The starting design was a 113-residue nanobody directed at an alpha/beta hydrolase from Exiguobacterium. No experiments were involved: all structures and binding effects were computed.

Target sequence: MLDQFSFTLPTEVIRGRKRIVRVYRPDFVSADERIPVLYMHDGQNVFDGKTATIGEGWSIDRHIEDLKLPLMVVAIASAPDWLDRYDEYSFYEDEMLYRRIGPELAKTRPTLGGRGRAYADWLMKELKPWIDERYATDPDDVGVMGSSMGGVISLYMMTAYPSIRRVGSLSTAA

Starting design: QVQLQESGGGLVQPGGSLRLSCAASGTIEDTERMGWYRQAPGKERELVASIFISGSTGYAESVEGRFTISRDNVKNTLYLQMNSLKPEDTAMYYCRDRDTESWGQGTQVTVSS

In silico complex, binder last:
Amino acid sequence: MLDQFSFTLPTEVIRGRKRIVRVYRPDFVSADERIPVLYMHDGQNVFDGKTATIGEGWSIDRHIEDLKLPLMVVAIASAPDWLDRYDEYSFYEDEMLYRRIGPELAKTRPTLGGRGRAYADWLMKELKPWIDERYATDPDDVGVMGSSMGGVISLYMMTAYPSIRRVGSLSTAA
Amino acid sequence: QVQLQESGGGLVQPGGSLRLSCAASGTIEDTERMGWYRQAPGKERELVASIFISGSTGYAESVEGRFTISRDNVKNTLYLQMNSLKPEDTAMYYCRDRDTESWGQGTQVTVSS
Repeated sequence: MLDQFSFTLPTEVIRGRKRIVRVYRPDFVSADERIPVLYMHDGQNVFDGKTATIGEGWSIDRHIEDLKLPLMVVAIASAPDWLDRYDEYSFYEDEMLYRRIGPELAKTRPTLGGRGRAYADWLMKELKPWIDERYATDPDDVGVMGSSMGGVISLYMMTAYPSIRRVGSLSTAA
Repeated sequence: QVQLQESGGGLVQPGGSLRLSCAASGTIEDTERMGWYRQAPGKERELVASIFISGSTGYAESVEGRFTISRDNVKNTLYLQMNSLKPEDTAMYYCRDRDTESWGQGTQVTVSS
């Protein structure tokens, strides 16, 4: 079963305020059975390729069905703009990035990176309780996973939130 | 104990609009999350819209773009603006304060031609 929700966040929390969230719950698990939840960054890539920015997507729902894993997936779409995604997936401002992007682009962005805490706080303090209310979940068995900078923010989240027991990184940011 | 009272339900034609209100007996400014739920006859109660202390909002796909949740912390009132109503929106509507787990008594919305 695949559900979709739309969230609107205040600008001071994250940029690219509208967030599409897709929730996959395997049909082979009863609606009342409490199962762990995997939160995945770059949610546009998690399932099929119609929304993916990197080709066909990761087909995580297919892998769960094939392996009969009793696991929910909550896929959180990233900001479409590369720099906004970078800001949200970084806990700290990146002083070295000014050297990479040049002074012209830096003039339009007073900071780079450093919105990762606000994004993670929204996820863990607002989205997660909302998901736990709507679905039968184990609220203490939570994983986070992402690719590239999504993997980086996942690692930071594990250190900051005790309920996160599992972390995955598909590819470390270059 | 916060008490909640819904109002603003009624009979409306498809495509019409209604604004539901949920008056709270106490302050709602500090609540982490409030929401609107609905229950159609013979169905389970479902969450349709939420508003969080941060000001973020969340919507079920079935109402996204048609319903708007808001609150007035001065009046201690939660609102649900419902536009482009469909027969499938027919239900008893409840507000809830998740911090105190208080429920209102509900207000009926009927969408019929």

Residues were numbered sequentially along each chain, not by an antibody scheme. The nanobody lay alongside a target strand, with the backbones of Thr57, Tyr59 and Glu61 hydrogen-bonded to those of target Thr8, Ser6 and Gln4. Binder Phe52 rested against target Phe7 and against Glu126 and Trp130 of a neighbouring helix, while Leu47 and Ser50 also met that tryptophan. Salt bridges joined binder Arg33 and Arg98 to target Glu133, and binder Glu64 to target Lys18. Each round altered the best design so far, called the reference, and was compared with it.

## Round 1: S54T and G55A

In CDR2, Ser54 formed a hydrogen bond with target Glu126, and Gly55 had no consistent contact. The predicted effect of S54T with G55A was strongly negative, and the starting design remained the reference. The variant could not be placed reliably on the target. Threonine keeps the hydroxyl but adds a branch, which may have crowded this part of the loop, although the substitutions were not separated here.

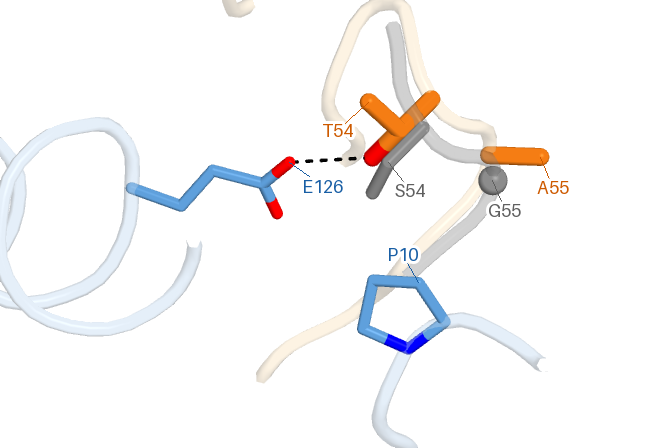
S54T and G55A near target Pro10 and Glu126, with old side chains in gray, new ones in orange and target residues in blue. Throughout, dashed lines are the polar contacts of just the one model drawn; the text follows the consensus of the predictions, so the two can differ.

## Round 2: G58A

Gly58, between two strand-pairing CDR2 residues, only grazed target Ser6 and Phe7. G58A gave a better predicted binder and became the reference. The new methyl group nestled against target Phe7 and Trp130, probably filling a small hydrophobic gap; alanine may also have steadied the strand. Binder Tyr37 and Ser50 gained hydrogen bonds to target Arg134, while binder Arg33 came close to that like charge.

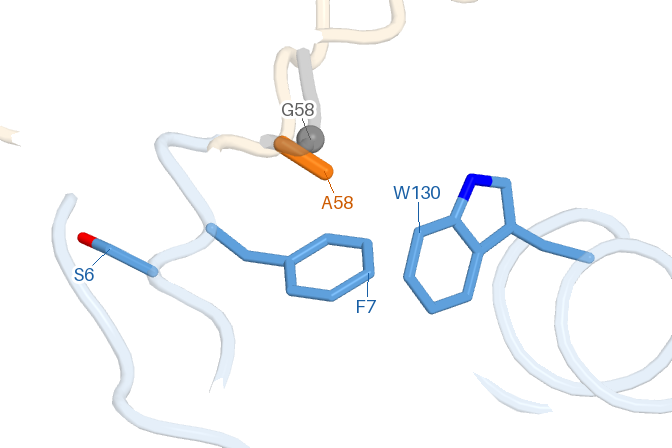
G58A with target Ser6, Phe7 and Trp130.

## Round 3: R33V and Y59N

Arg33 in CDR1 lay against target Trp130 and paired with Glu133, but was also near Arg134. Tyr59 bonded to target Ser6 through its backbone. The variant carrying R33V and Y59N was superior by the score, and both were carried forward. Val33 only brushed target Trp130 and Glu133, Asn59 kept the backbone bond, and binder Glu64 gained a hydrogen bond to target Ser6. Relief of repulsion from target Arg134 may have outweighed the lost salt bridge, but neither substitution could be credited alone.

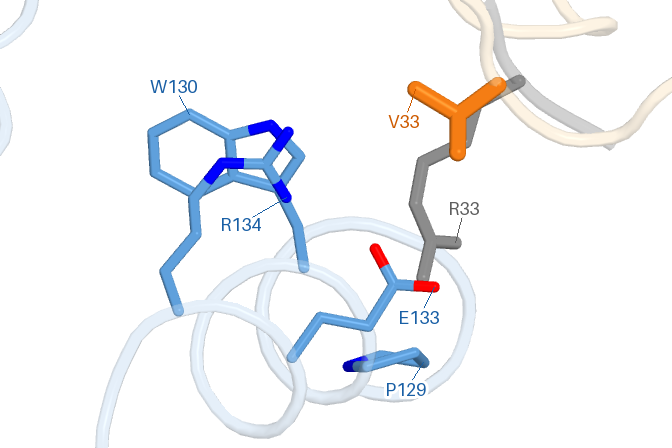
R33V with target Pro129, Trp130, Glu133 and Arg134.

## Round 4: S56T and N59Y

S56T replaced a CDR2 serine hydrogen-bonded to target Glu126, and N59Y restored tyrosine where the backbone paired with target Ser6. The predicted effect was positive, making this the new reference. Both bonds persisted, and Thr56 also leaned on target Leu9. Binder Leu47 gained contact with target Phe5, whereas Glu64 lost its hydrogen bond to target Ser6. Threonine plausibly suited a spot between an acid and a leucine by offering both a hydroxyl and a methyl, though the returning tyrosine may have contributed.

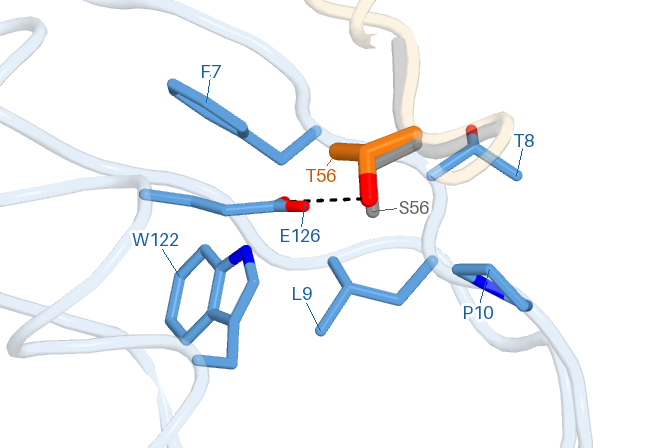
S56T with target Phe7, Thr8, Leu9, Pro10, Trp122 and Glu126.

## Round 5: A58K and Y59R

Ala58 sat against target Phe7, and Tyr59 made its backbone bond to target Ser6. Together, A58K and Y59R produced a far poorer predicted binder, which was discarded. No dependable binding mode emerged. A long, charged lysine probably could not fit the hydrophobic space occupied by a methyl group, although a cost from Arg59 was not excluded.

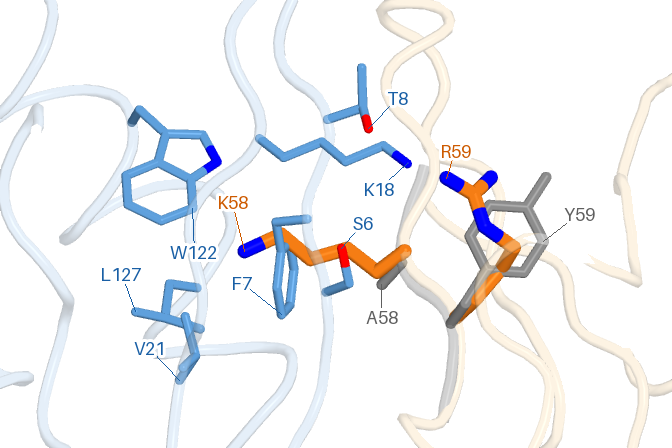
A58K and Y59R laid onto the reference pose, with target Ser6, Phe7, Thr8, Lys18, Val21, Trp122 and Leu127.

## Round 6: G55R and Y59L

Gly55 made only slight contact with target Thr8, while the Tyr59 backbone paired with target Ser6. With G55R and Y59L, predicted binding was essentially unchanged, and the reference was kept. Arg55 formed a salt bridge with target Glu12, Leu59 preserved the backbone bond, and Ala58 picked up contact with target Trp130. The salt bridge may have been too exposed to add much, or was offset by the other substitution.

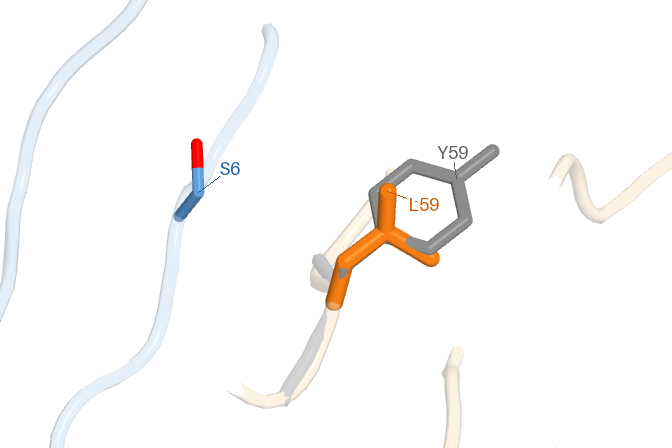
Y59L with target Ser6.

## Round 7: S50G and A58Q

Ser50 in CDR2 rested on target Trp130 and hydrogen-bonded to both it and Arg134; Ala58 contacted target Phe7. The combination of S50G and A58Q was markedly inferior by the score and was dropped. Its position on the target was uncertain. Glycine removed a well-connected hydroxyl, and glutamine brought polar bulk to an aromatic patch, so either could have been responsible.

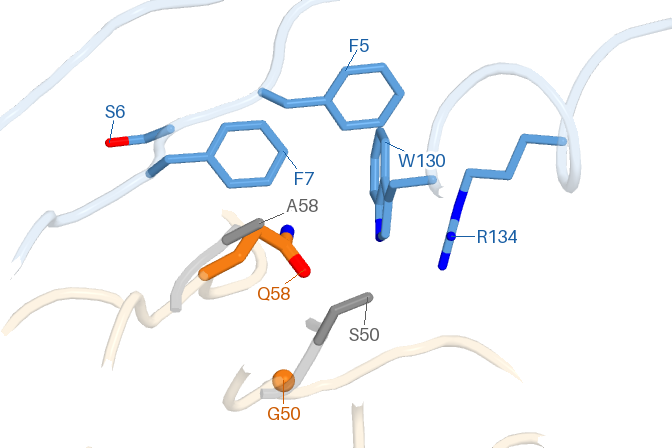
A58Q and S50G with target Phe5, Ser6, Phe7, Trp130 and Arg134.

## Round 8: S50G and F52P

S50G again removed the serine bonded to target Trp130 and Arg134, while F52P replaced the CDR2 ring that touched target Phe7, Glu126 and Trp130. The predicted effect was large and negative, so the reference stood. No credible complex was obtained. Both side chains meeting the tryptophan had changed at once, and proline may also have distorted the binder's backbone.

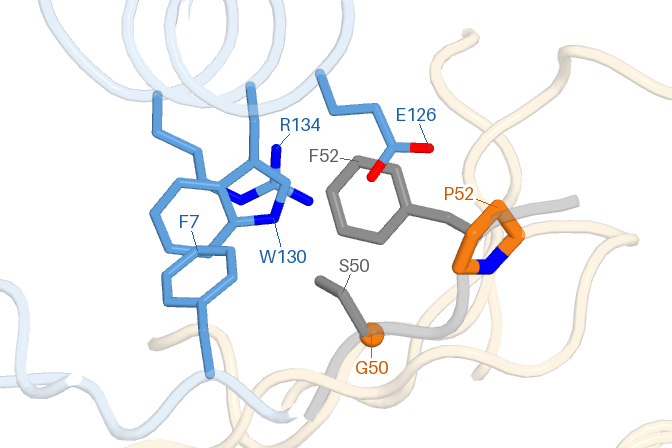
F52P and S50G laid onto the reference pose, with target Phe7, Glu126, Trp130 and Arg134.

## Round 9: V33L and G55A

Val33 was in marginal contact with target Trp130 and Glu133, as was Gly55 with target Thr8. V33L with G55A scored about level with the reference and was not adopted. Leu33 and Ala58 both settled against target Trp130, while Ala55 still only skimmed target Thr8, so extra contact did not ensure a gain. The tolerance of Ala55 pointed to S54T as the likelier problem in round 1, although the background had since changed.

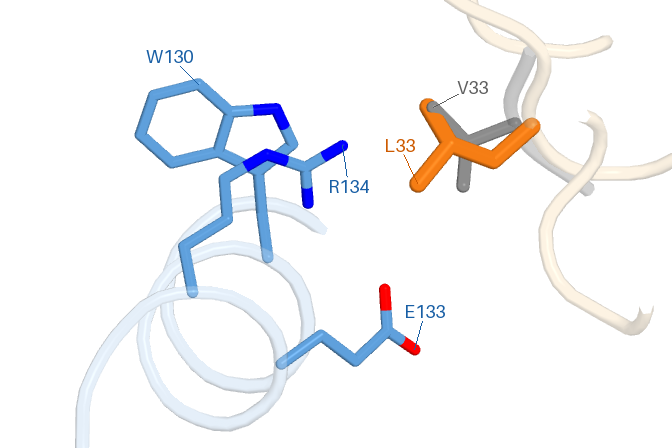
V33L with target Trp130, Glu133 and Arg134.

## Round 10: F52I and Y59F

Phe52 spanned target Phe7, Glu126 and Trp130, and Tyr59 was backbone-bonded to target Ser6. Introducing F52I and Y59F yielded a poorer predicted binder, which was set aside. Phe59 retained its bond, but Ile52 reached only target Glu126 and Trp130. Binder Ala58 gained contact with target Trp130, and Leu47 lost contact with target Arg134. The likeliest cost was that isoleucine, though hydrophobic, fell short of target Phe7.

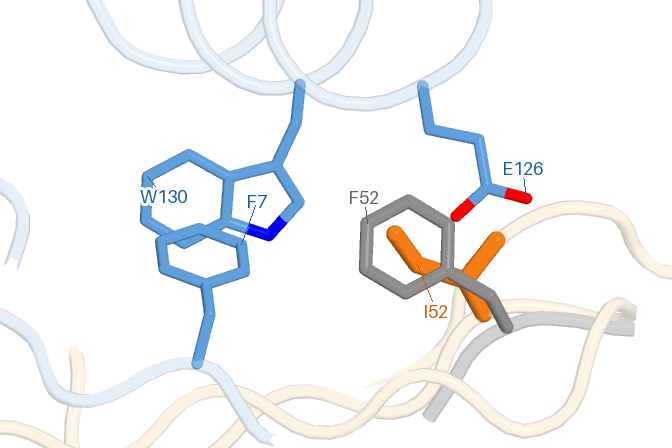
F52I with target Phe7, Glu126 and Trp130.

## Round 11: F52M

F52M alone replaced the ring lying against target Phe7, Glu126 and Trp130. The result was inferior by the score, leaving the reference in place. Like isoleucine, methionine kept the two helix contacts and lost target Phe7, with the same shifts at binder Ala58 and Leu47. This suggested that hydrophobicity was not enough, and that a flat ring better linked the target's strand and helix.

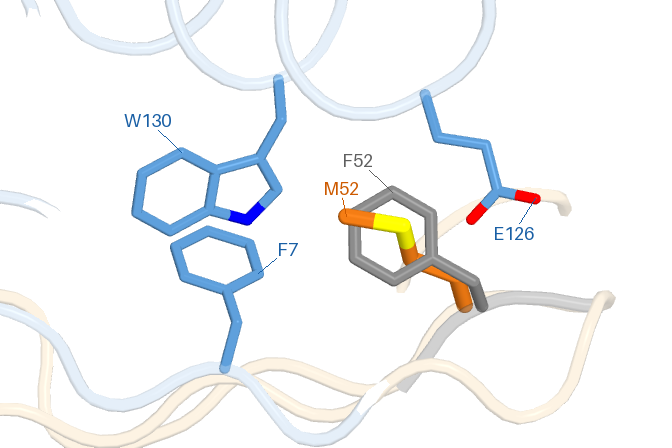
F52M with target Phe7, Glu126 and Trp130.

## Round 12: E32K and R98N

Glu32 in CDR1 had no lasting target contact, whereas Arg98 in CDR3 lay against target Glu133 and formed a salt bridge with it. The predicted effect of E32K and R98N was neutral, and neither was retained. Lys32 stayed clear of the target, and Asn98 just reached target Glu133. Binder Arg96 took over the salt bridge, possibly compensating for the loss.

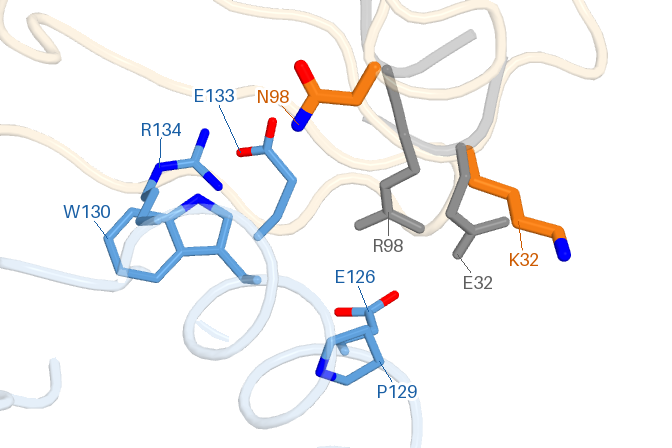
R98N and E32K with target Glu126, Pro129, Trp130, Glu133 and Arg134.

## Round 13: E32S and F52N

E32S altered a residue without regular target contacts, and F52N replaced the ring touching target Phe7, Glu126 and Trp130. This variant was a much poorer predicted binder and was not pursued. It lacked a well-defined placement. Since position 32 had accepted a charge reversal, the probable cause was the small polar amide at a largely aromatic site.

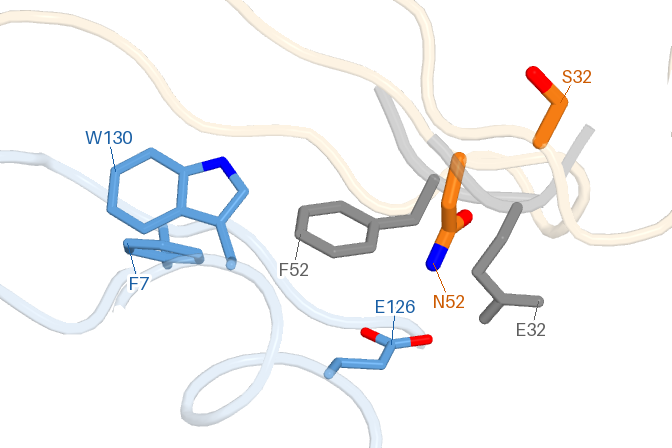
F52N and E32S laid onto the reference pose, with target Phe7, Glu126 and Trp130.

## Round 14: S50N and F52D

Ser50 bonded to target Trp130 and Arg134, and Phe52 contacted target Phe7, Glu126 and Trp130. By the score, S50N with F52D was far inferior, and the reference did not change. The complex could not be modelled with confidence. Aspartate removed the ring and would have put a negative charge beside target Glu126; any separate cost of the larger Asn50 was unresolved.

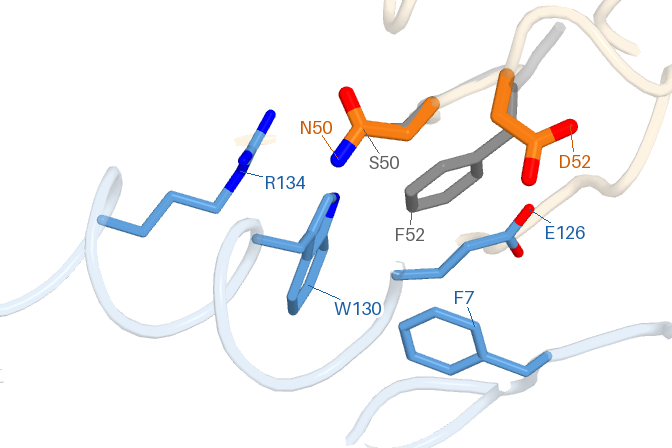
F52D and S50N laid onto the reference pose, with target Phe7, Glu126, Trp130 and Arg134.

## Round 15: T31I and R98S

Thr31 in CDR1 did not consistently meet the target, while Arg98 was paired with target Glu133. T31I with R98S made a comparable predicted binder and did not displace the reference. Ile31 found no partner, and Ser98 hardly reached target Glu133. No replacement salt bridge appeared this time, suggesting that the ion pair contributed little.

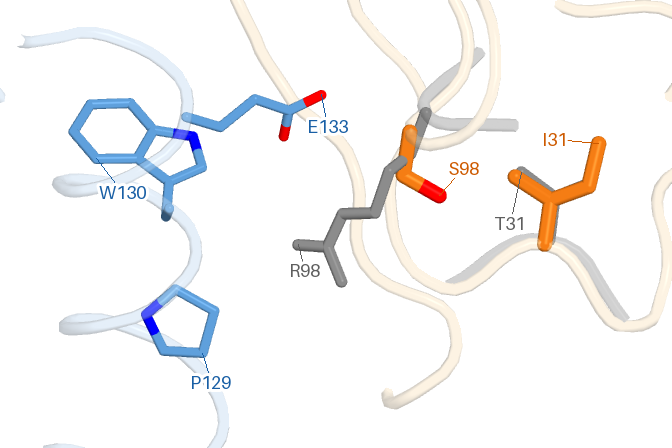
R98S and T31I with target Pro129, Trp130 and Glu133.

## Round 16: F52Y

F52Y added a hydroxyl to the ring that rested on target Phe7, Glu126 and Trp130. The predicted effect was sharply negative, and phenylalanine was kept. With no trustworthy pose, contacts could not explain the result. One inference was that the site fitted phenylalanine closely and offered neither room nor a suitable partner for the hydroxyl.

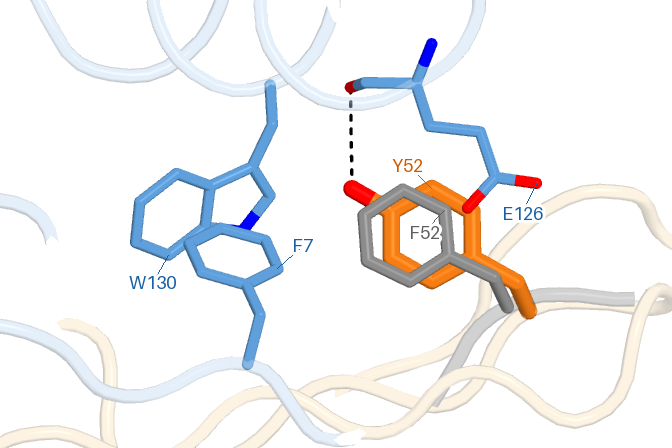
F52Y with target Phe7, Glu126 and Trp130.

## Round 17: A58G

A58G removed the methyl group lying against target Phe7. The variant was a poorer predicted binder, so alanine stayed. Gly58 again made only glancing contact with target Ser6 and Phe7. This mirrored round 2 in a different background and supported the inference that the methyl filled a useful space.

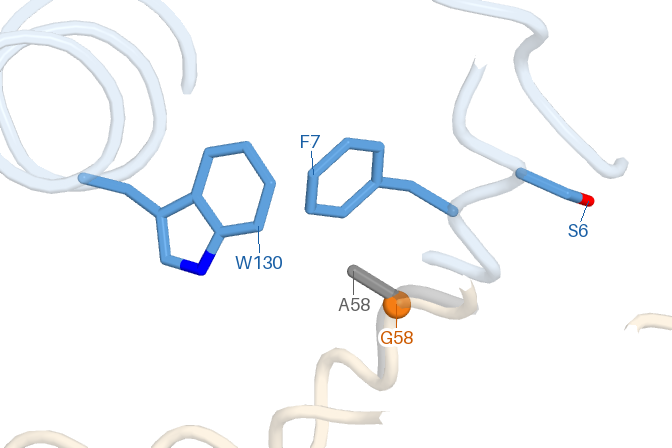
A58G with target Ser6, Phe7 and Trp130.

## Overall best design

The best design was the reference from round 4, carrying R33V, S56T and G58A. It was far superior to the start by the score, and its interface was predicted with confidence.

Final design: QVQLQESGGGLVQPGGSLRLSCAASGTIEDTEVMGWYRQAPGKERELVASIFISGTTAYAESVEGRFTISRDNVKNTLYLQMNSLKPEDTAMYYCRDRDTESWGQGTQVTVSS

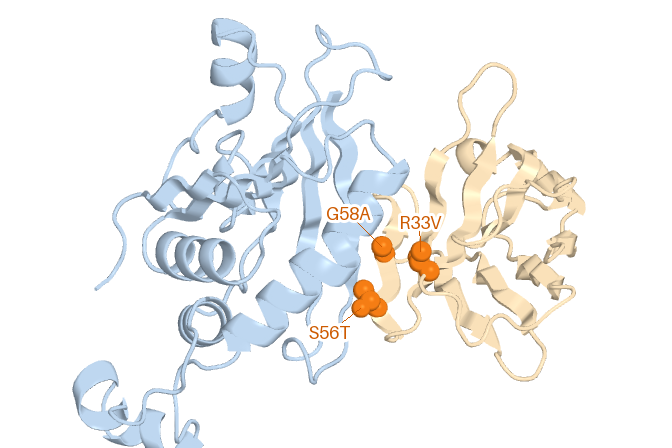
The final complex, with the target in pale blue, the binder in pale orange and side chains that differ from the start as orange spheres.

## What the predictions favored

The predictions favored backbone pairing of binder residues 57, 59 and 61 with the target strand, combined with a close fit around target Phe7 and Trp130. The clearest preferences were phenylalanine at binder position 52, where even tyrosine fared badly, and alanine at 58. Position 59 kept its backbone bond with tyrosine, asparagine, leucine or phenylalanine.

Small hydroxyl-bearing residues suited the surrounding polar groups: binder Ser50 for target Trp130 and Arg134, and Ser54 and Thr56 for target Glu126. An uncharged aliphatic residue suited position 33, near target Arg134. These preferences came from paired substitutions and were less certain. The framework contacts of Tyr37, Leu47, Glu61 and Glu64 went untested, while positions 31, 32, 55 and 98 tolerated change.

The predictions argued against polar, charged or aliphatic replacements for Phe52, against glycine or long polar side chains at 58, and, more tentatively, against altering Ser50 or Ser54. Shape complementarity at the aromatic patch appeared to matter more than salt bridges around it.